# Nanobody substitutions against a putative pterin-4-alpha-carbinolamine dehydratase

Target, from Hyphomonadaceae: MMQTLTETEIKTLRALKPGWMLSEDGKSVSAKVEFDDFVEAFGFMTRVAFFAHEQDHHPEWSNVYNRVEILLSTHDADGLTERDMKLAKSIDNLLK

Starting nanobody: EVQLVESGGGLVQAGGSLRLSCVASGITISNDDLAWYRQPPGNERDWVATIDRYGTVYADSVKGRFTVSRDNAKNTLYLQMNSLEPEDTATYYCWDHPRWIWGQGTLVTVSS

Predicted starting complex, target first:
Amino acid sequence: MMQTLTETEIKTLRALKPGWMLSEDGKSVSAKVEFDDFVEAFGFMTRVAFFAHEQDHHPEWSNVYNRVEILLSTHDADGLTERDMKLAKSIDNLLK
Amino acid sequence: EVQLVESGGGLVQAGGSLRLSCVASGITISNDDLAWYRQPPGNERDWVATIDRYGTVYADSVKGRFTVSRDNAKNTLYLQMNSLEPEDTATYYCWDHPRWIWGQGTLVTVSS
């Protein structure tokens, strides 16, 4: 059974690049990332997609030109779990 | 018109302190999710700190040295930067997350 993250764990997640905002209901985090152009934004999304596929945990996200908006949550747990943390850490490593 | 305007940047010696301000006009930023970013010369914009309803979080590189605060009465976001290092040299931007709005930036140069 997947448990939701503690307050301390959520604070750790929020401090990962690119900096994550916690939703009003505390059940999701979002980030907005801006790149030089569309190719850079899509390349980033492609790299994230490999991690999401490997981890079997996928973001809700959108892209308009050089902007990527990302939301992480675990629907089955109605909140944030270690699966969200793991994907967020993968994203953090991509943005170094 | 809607603007975020940063100020307080300048040249400072390593170990010094600066306080940056970001004043909003045309919108009210009270209770918004807000952030500071910085762009070192020749590099990508890099996240520094966030302030929202759940408090503040900081990038590891600035934790313990930088403090974010806001003054809702002045519609202003602050970044107090202490123990500055040459690696902190960058243009600093404030960011209003809900509206996807950047300020114009203020340059901080830290000399050794």

Residues are numbered sequentially along each chain, without an antibody numbering scheme. The site on the target runs from a helix (Lys11, Arg14, Ala15) through a loop region (Leu16 to Glu24) to strands carrying Lys32, Glu34, Arg67 and Glu69. The binder's CDR2 faces the helix and loop, CDR1 meets target Met21, and CDR3 lies against the strands.

All structures are predicted, and every judgment of binding is computed from them rather than measured. Each candidate is compared with the working design, the best so far.

## D52F

D52F gives a large predicted loss. Asp52 in CDR2 forms a salt bridge with target Arg14, while the Phe52 candidate has no reliable placement. Replacing a small anion with a bulky neutral ring probably removes an anchor.

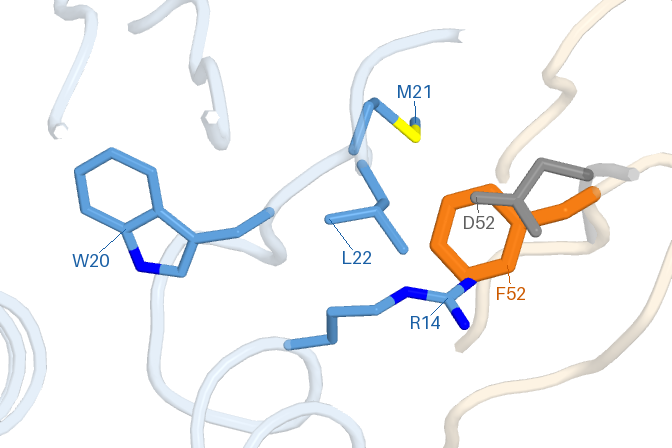
D52F overlaid on the starting pose near target Arg14, Trp20, Met21 and Leu22, with the old side chain gray, the new one orange and target residues blue. Only one of the repeated predictions is pictured each time, with dashes for its possible hydrogen bonds; only those that persist from model to model count as bonds in the text.

## V57A and P98I

Together, V57A and P98I score far below the working design. Val57 in CDR2 rests against target Lys11, Arg14 and Ala15, whereas Pro98 in CDR3 only grazes target Lys32. The candidate's pose is uncertain. Reduced helix packing is a plausible cause, though the pair cannot separate the effects.

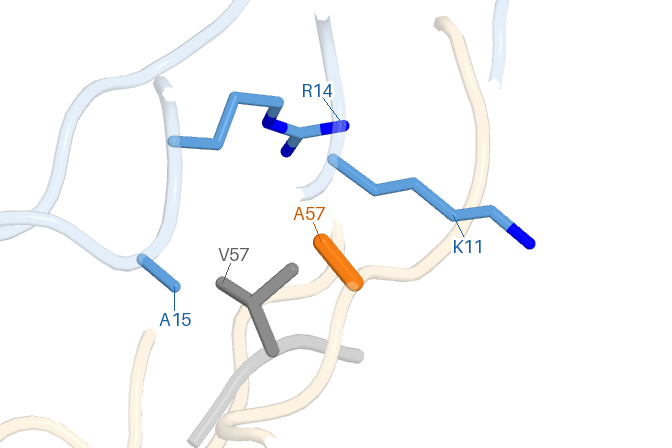
V57A beside target Lys11, Arg14 and Ala15.

## H97Q

H97Q is favored by the calculation and enters the working design. In CDR3, Gln97 keeps the histidine's contacts with target Met21 and Lys32, including a backbone hydrogen bond to Lys32. It gives up the Ala31 contact and the hydrogen bond to Ser30, and binder Trp95 leaves target Lys32. These lost contacts do not explain the gain.

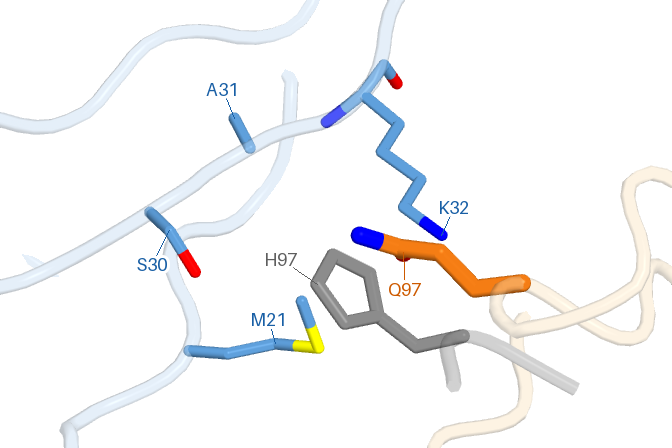
H97Q among target Met21, Ser30, Ala31 and Lys32.

## P98I

Alone, P98I leaves the prediction about level and is not kept. Isoleucine, like proline, only brushes target Lys32. This points to V57A as the likelier cause of the earlier loss, although the background now includes Gln97.

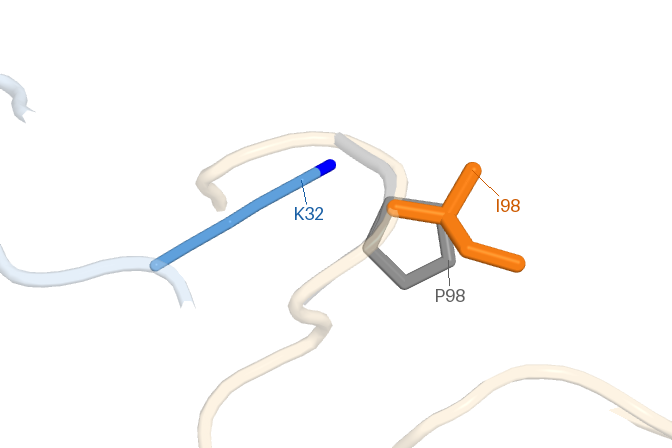
P98I next to target Lys32.

## D33Y

A predicted loss follows D33Y. Both side chains at this CDR1 position lie against target Met21. Binder Val57 even gains contact with target Lys11, and binder Pro98 a backbone hydrogen bond to target Lys32, so the contacts leave the loss unexplained.

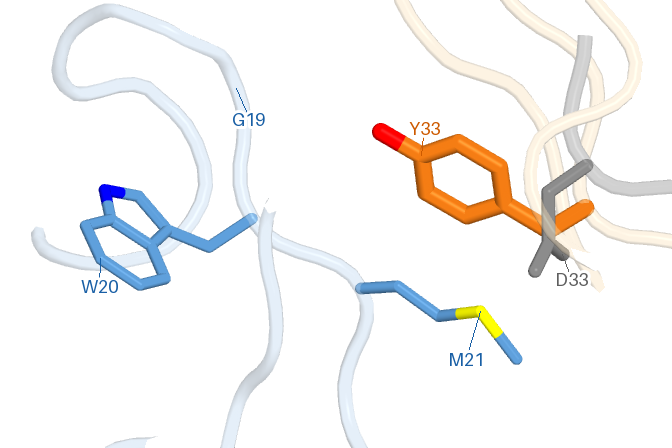
D33Y near target Gly19, Trp20 and Met21.

## R53S

R53S scores about the same as the working design, which retains arginine. Arg53 in CDR2 forms a salt bridge with target Glu24, while serine makes no lasting contact. The bridge seems to contribute little, perhaps because water competes for both charges.

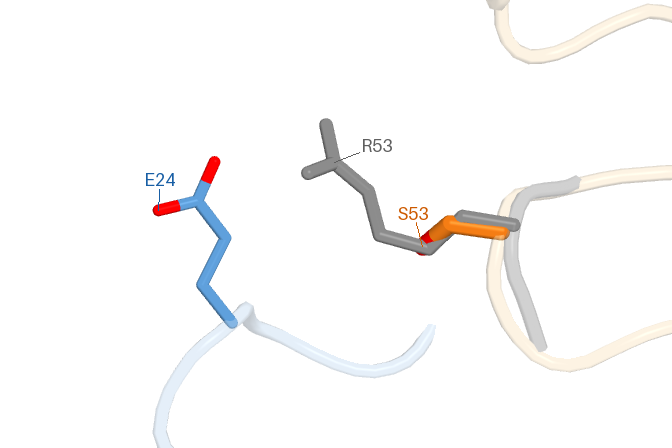
R53S opposite target Glu24.

## W100R

The calculation strongly disfavors W100R. Trp100 in CDR3 spreads across target Lys32, Val33, Glu34, Arg67 and Glu69, and with arginine the binder has no dependable pose. A flexible cation probably cannot replace the broad ring, and target Lys32 and Arg67 may repel it.

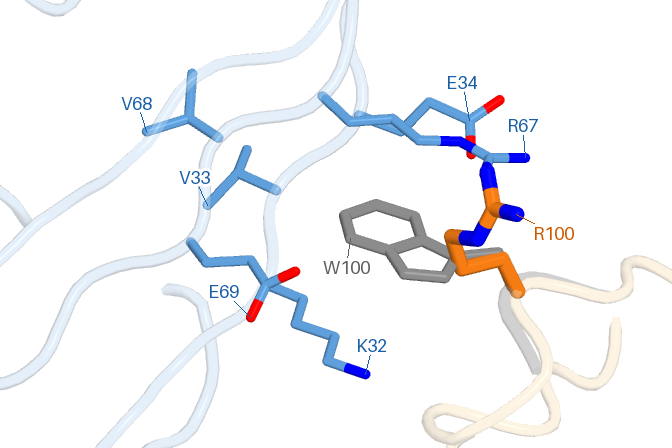
W100R overlaid on the earlier pose, with target Lys32 to Glu34 and Arg67 to Glu69.

## G55I and V57R

Combining G55I with V57R brings a large predicted loss. In CDR2, Gly55 just reaches target Arg14, and Val57 sits against target Arg14 and Ala15. The candidate cannot be placed reliably. Crowding at the helix or added positive charge near Arg14 could be responsible, and neither substitution is isolated.

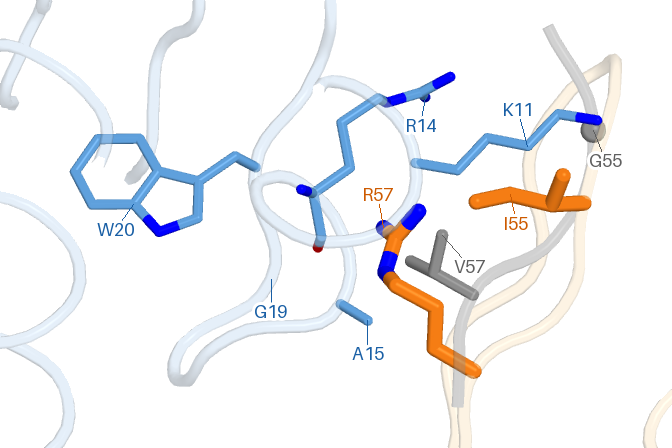
V57R and G55I near target Lys11, Arg14, Ala15, Gly19 and Trp20.

## V57N

V57N also falls far below the working design in the calculation. Asparagine keeps valine's contact with target Arg14 but loses Ala15. The helix face appears to suit a compact, branched hydrocarbon better than a polar group of similar size.

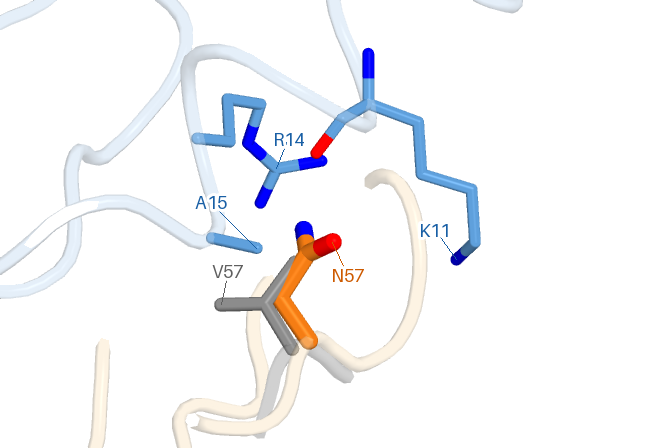
V57N facing target Lys11, Arg14 and Ala15.

## Y54I and W95N

The pair Y54I and W95N is disfavored by the calculation. Tyr54 in CDR2 hydrogen-bonds to the backbone of target Ser23 and Glu24. Isoleucine cannot, and instead leans on target Arg14 and Leu22. In CDR3, Asn95 loses tryptophan's light contact with target Glu34.

Nearby, the hydrogen bond to target Glu34 passes from binder Trp102 to Trp100, which leaves target Glu69, and binder Gln97 loses its packing against target Lys32. Either substitution could account for the loss.

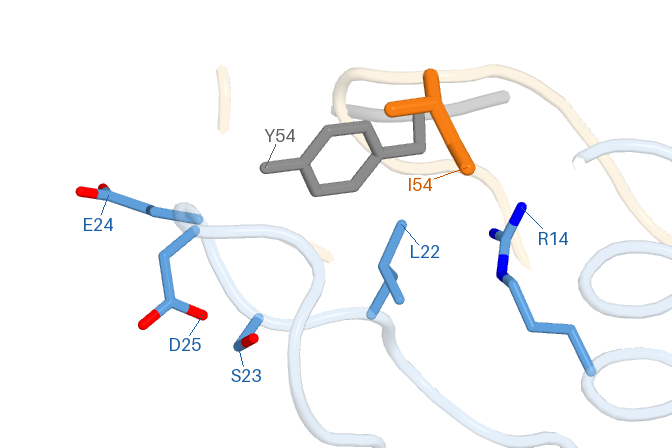
Y54I beside target Arg14 and Leu22 to Asp25.

## A59T

A59T yields a predicted gain and is carried forward. Ala59 in CDR2 has no persistent contact, whereas threonine lightly meets target Ala15 and Lys17. Binder Asp46, in the framework, also gains a salt bridge with target Lys17, so the benefit may be partly indirect.

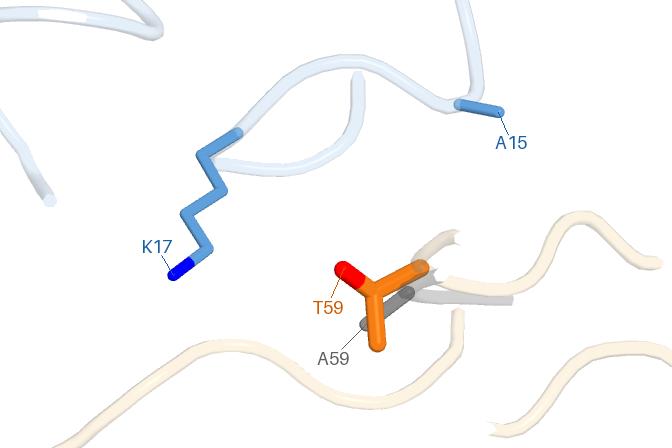
A59T near target Ala15 and Lys17.

## D33E

With D33E, the candidate scores above the working design and replaces it. Glutamate contacts target Met21 just as aspartate does. Its extra methylene may improve the fit while keeping the charge, but no new contact confirms this.

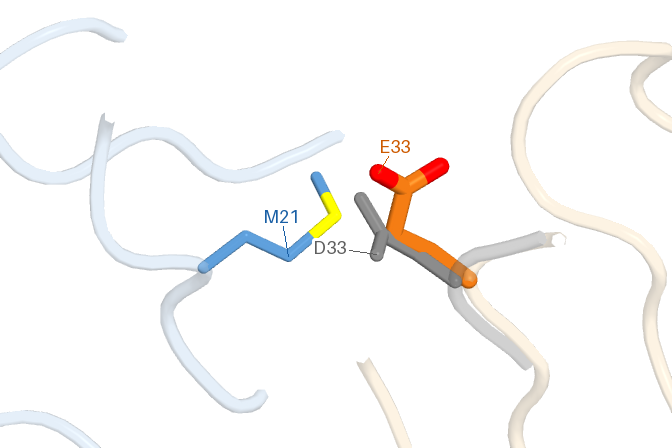
D33E against target Met21.

## W100Y

W100Y produces a large predicted loss. Tyrosine still lies against target Lys32 and Arg67 and hydrogen-bonds to Glu69, but lacks tryptophan's packing with Glu34 and Glu69. The salt bridge from binder Asp46 to target Lys17 also disappears. As with arginine, the result suggests that the full indole surface matters.

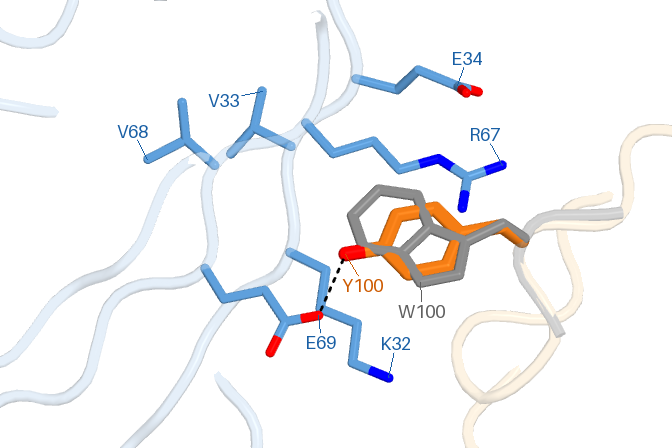
W100Y over target Lys32 to Glu34 and Arg67 to Glu69.

## P98D

P98D scores below the working design. Aspartate only skims target Lys32, as proline does, and forms no salt bridge. Since isoleucine is tolerated here, the cost may come from an unpaired charge rather than from removing proline.

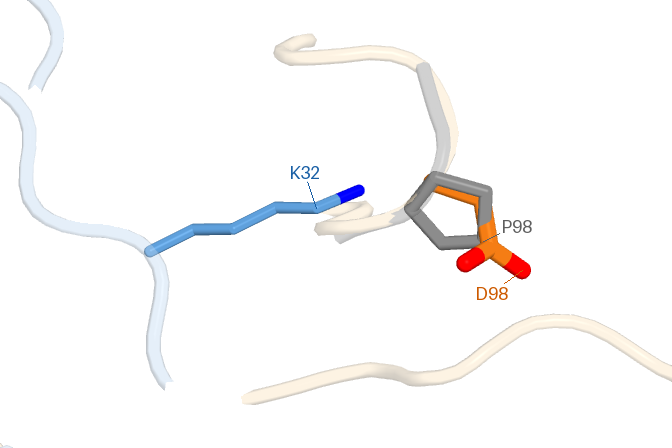
P98D next to target Lys32.

## Y54K and W95Y

The calculation favors Y54K with W95Y, and both join the working design. Lys54 keeps tyrosine's contact with target Leu22 and its hydrogen bond to the Glu24 backbone, losing the bond to Ser23 but now lying along Glu24. Tyr95 trades tryptophan's packing against target Lys32 for a hydrogen bond to its backbone.

Binder Asp52 gains a hydrogen bond to the target Leu22 backbone, while binder Gln97 loses its own to target Lys32. A cation near Glu24 and a hydroxyl near the strand both make chemical sense, but the gain belongs to the pair.

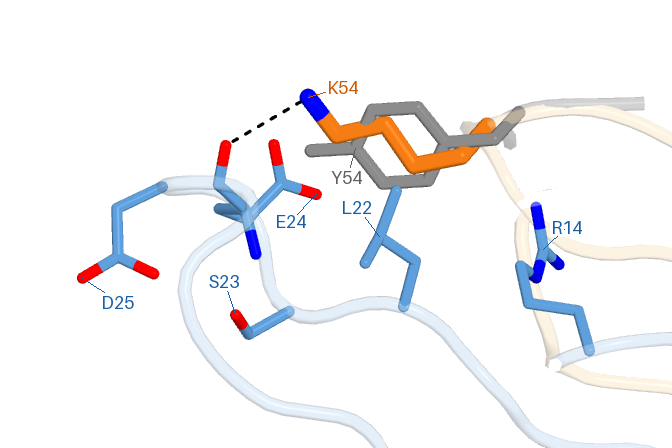
Y54K beside target Arg14 and Leu22 to Asp25.

## T50I

T50I is strongly disfavored by the calculation. Thr50 in CDR2 sits lightly against target Pro18, Gly19 and Met21, while isoleucine presses on Gly19. Binder Asp46 loses its salt bridge to target Lys17, and binder Trp47 and Tyr95 lose their hydrogen bonds to the target backbone at Pro18 and Lys32, although binder Gln97 regains its bond. The larger side chain may wedge the surfaces apart.

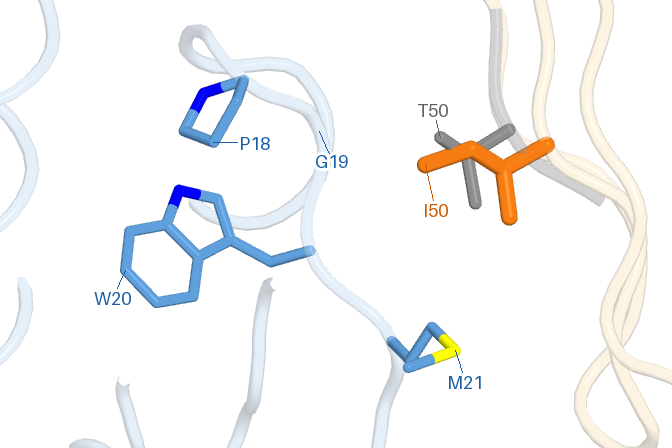
T50I against target Pro18 to Met21.

## G55K

For G55K, the predicted loss is large. Gly55 lies at the edge of target Arg14, and the lysine candidate has no trustworthy pose. Both this and the earlier isoleucine-containing pair add a side chain here, suggesting that the loop needs glycine's small size or backbone freedom.

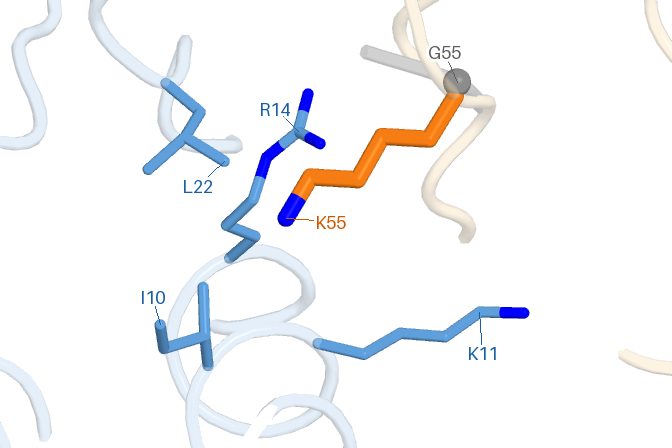
G55K overlaid on the earlier pose near target Ile10, Lys11, Arg14 and Leu22.

## The resulting design

The best design carries D33E, Y54K, A59T, W95Y and H97Q. It scores far above the start, and its interface is predicted with confidence.

Final sequence: EVQLVESGGGLVQAGGSLRLSCVASGITISNDELAWYRQPPGNERDWVATIDRKGTVYTDSVKGRFTVSRDNAKNTLYLQMNSLEPEDTATYYCYDQPRWIWGQGTLVTVSS

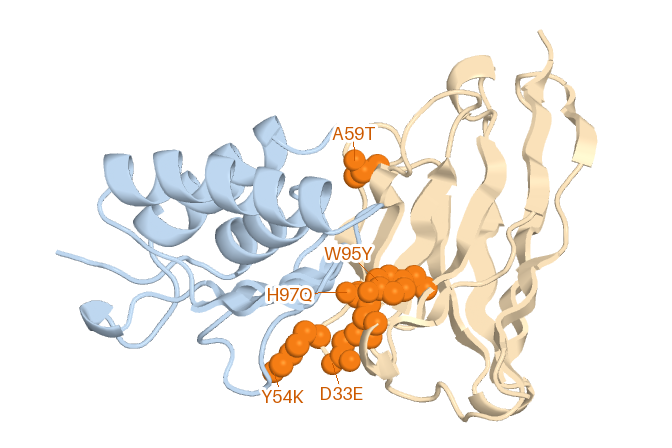
The final complex, with the target pale blue, the binder pale orange and side chains that differ from the start as orange spheres.

## What this target wants

At the target helix, the predictions favor binder Asp52 paired with Arg14, a compact hydrophobic Val57 against Arg14 and Ala15, and glycine at 55. Across the target strands, they favor the broad ring of binder Trp100.

Along the target loop, the favored binder has a small Thr50, Thr59 near Lys17, and Glu33 and Gln97 against Met21. Binder Lys54 and Tyr95, favored as a pair, hydrogen-bond to the target backbone. Framework Asp46 and Trp47 hold target Lys17 and Pro18 in the model, though neither is varied.

Binder position 53 tolerates serine and 98 tolerates isoleucine. The predictions argue against added bulk at 50, 52 or 55, a polar residue at 57, tyrosine at 33, aspartate at 98, and exchanging Trp100 for arginine or even tyrosine.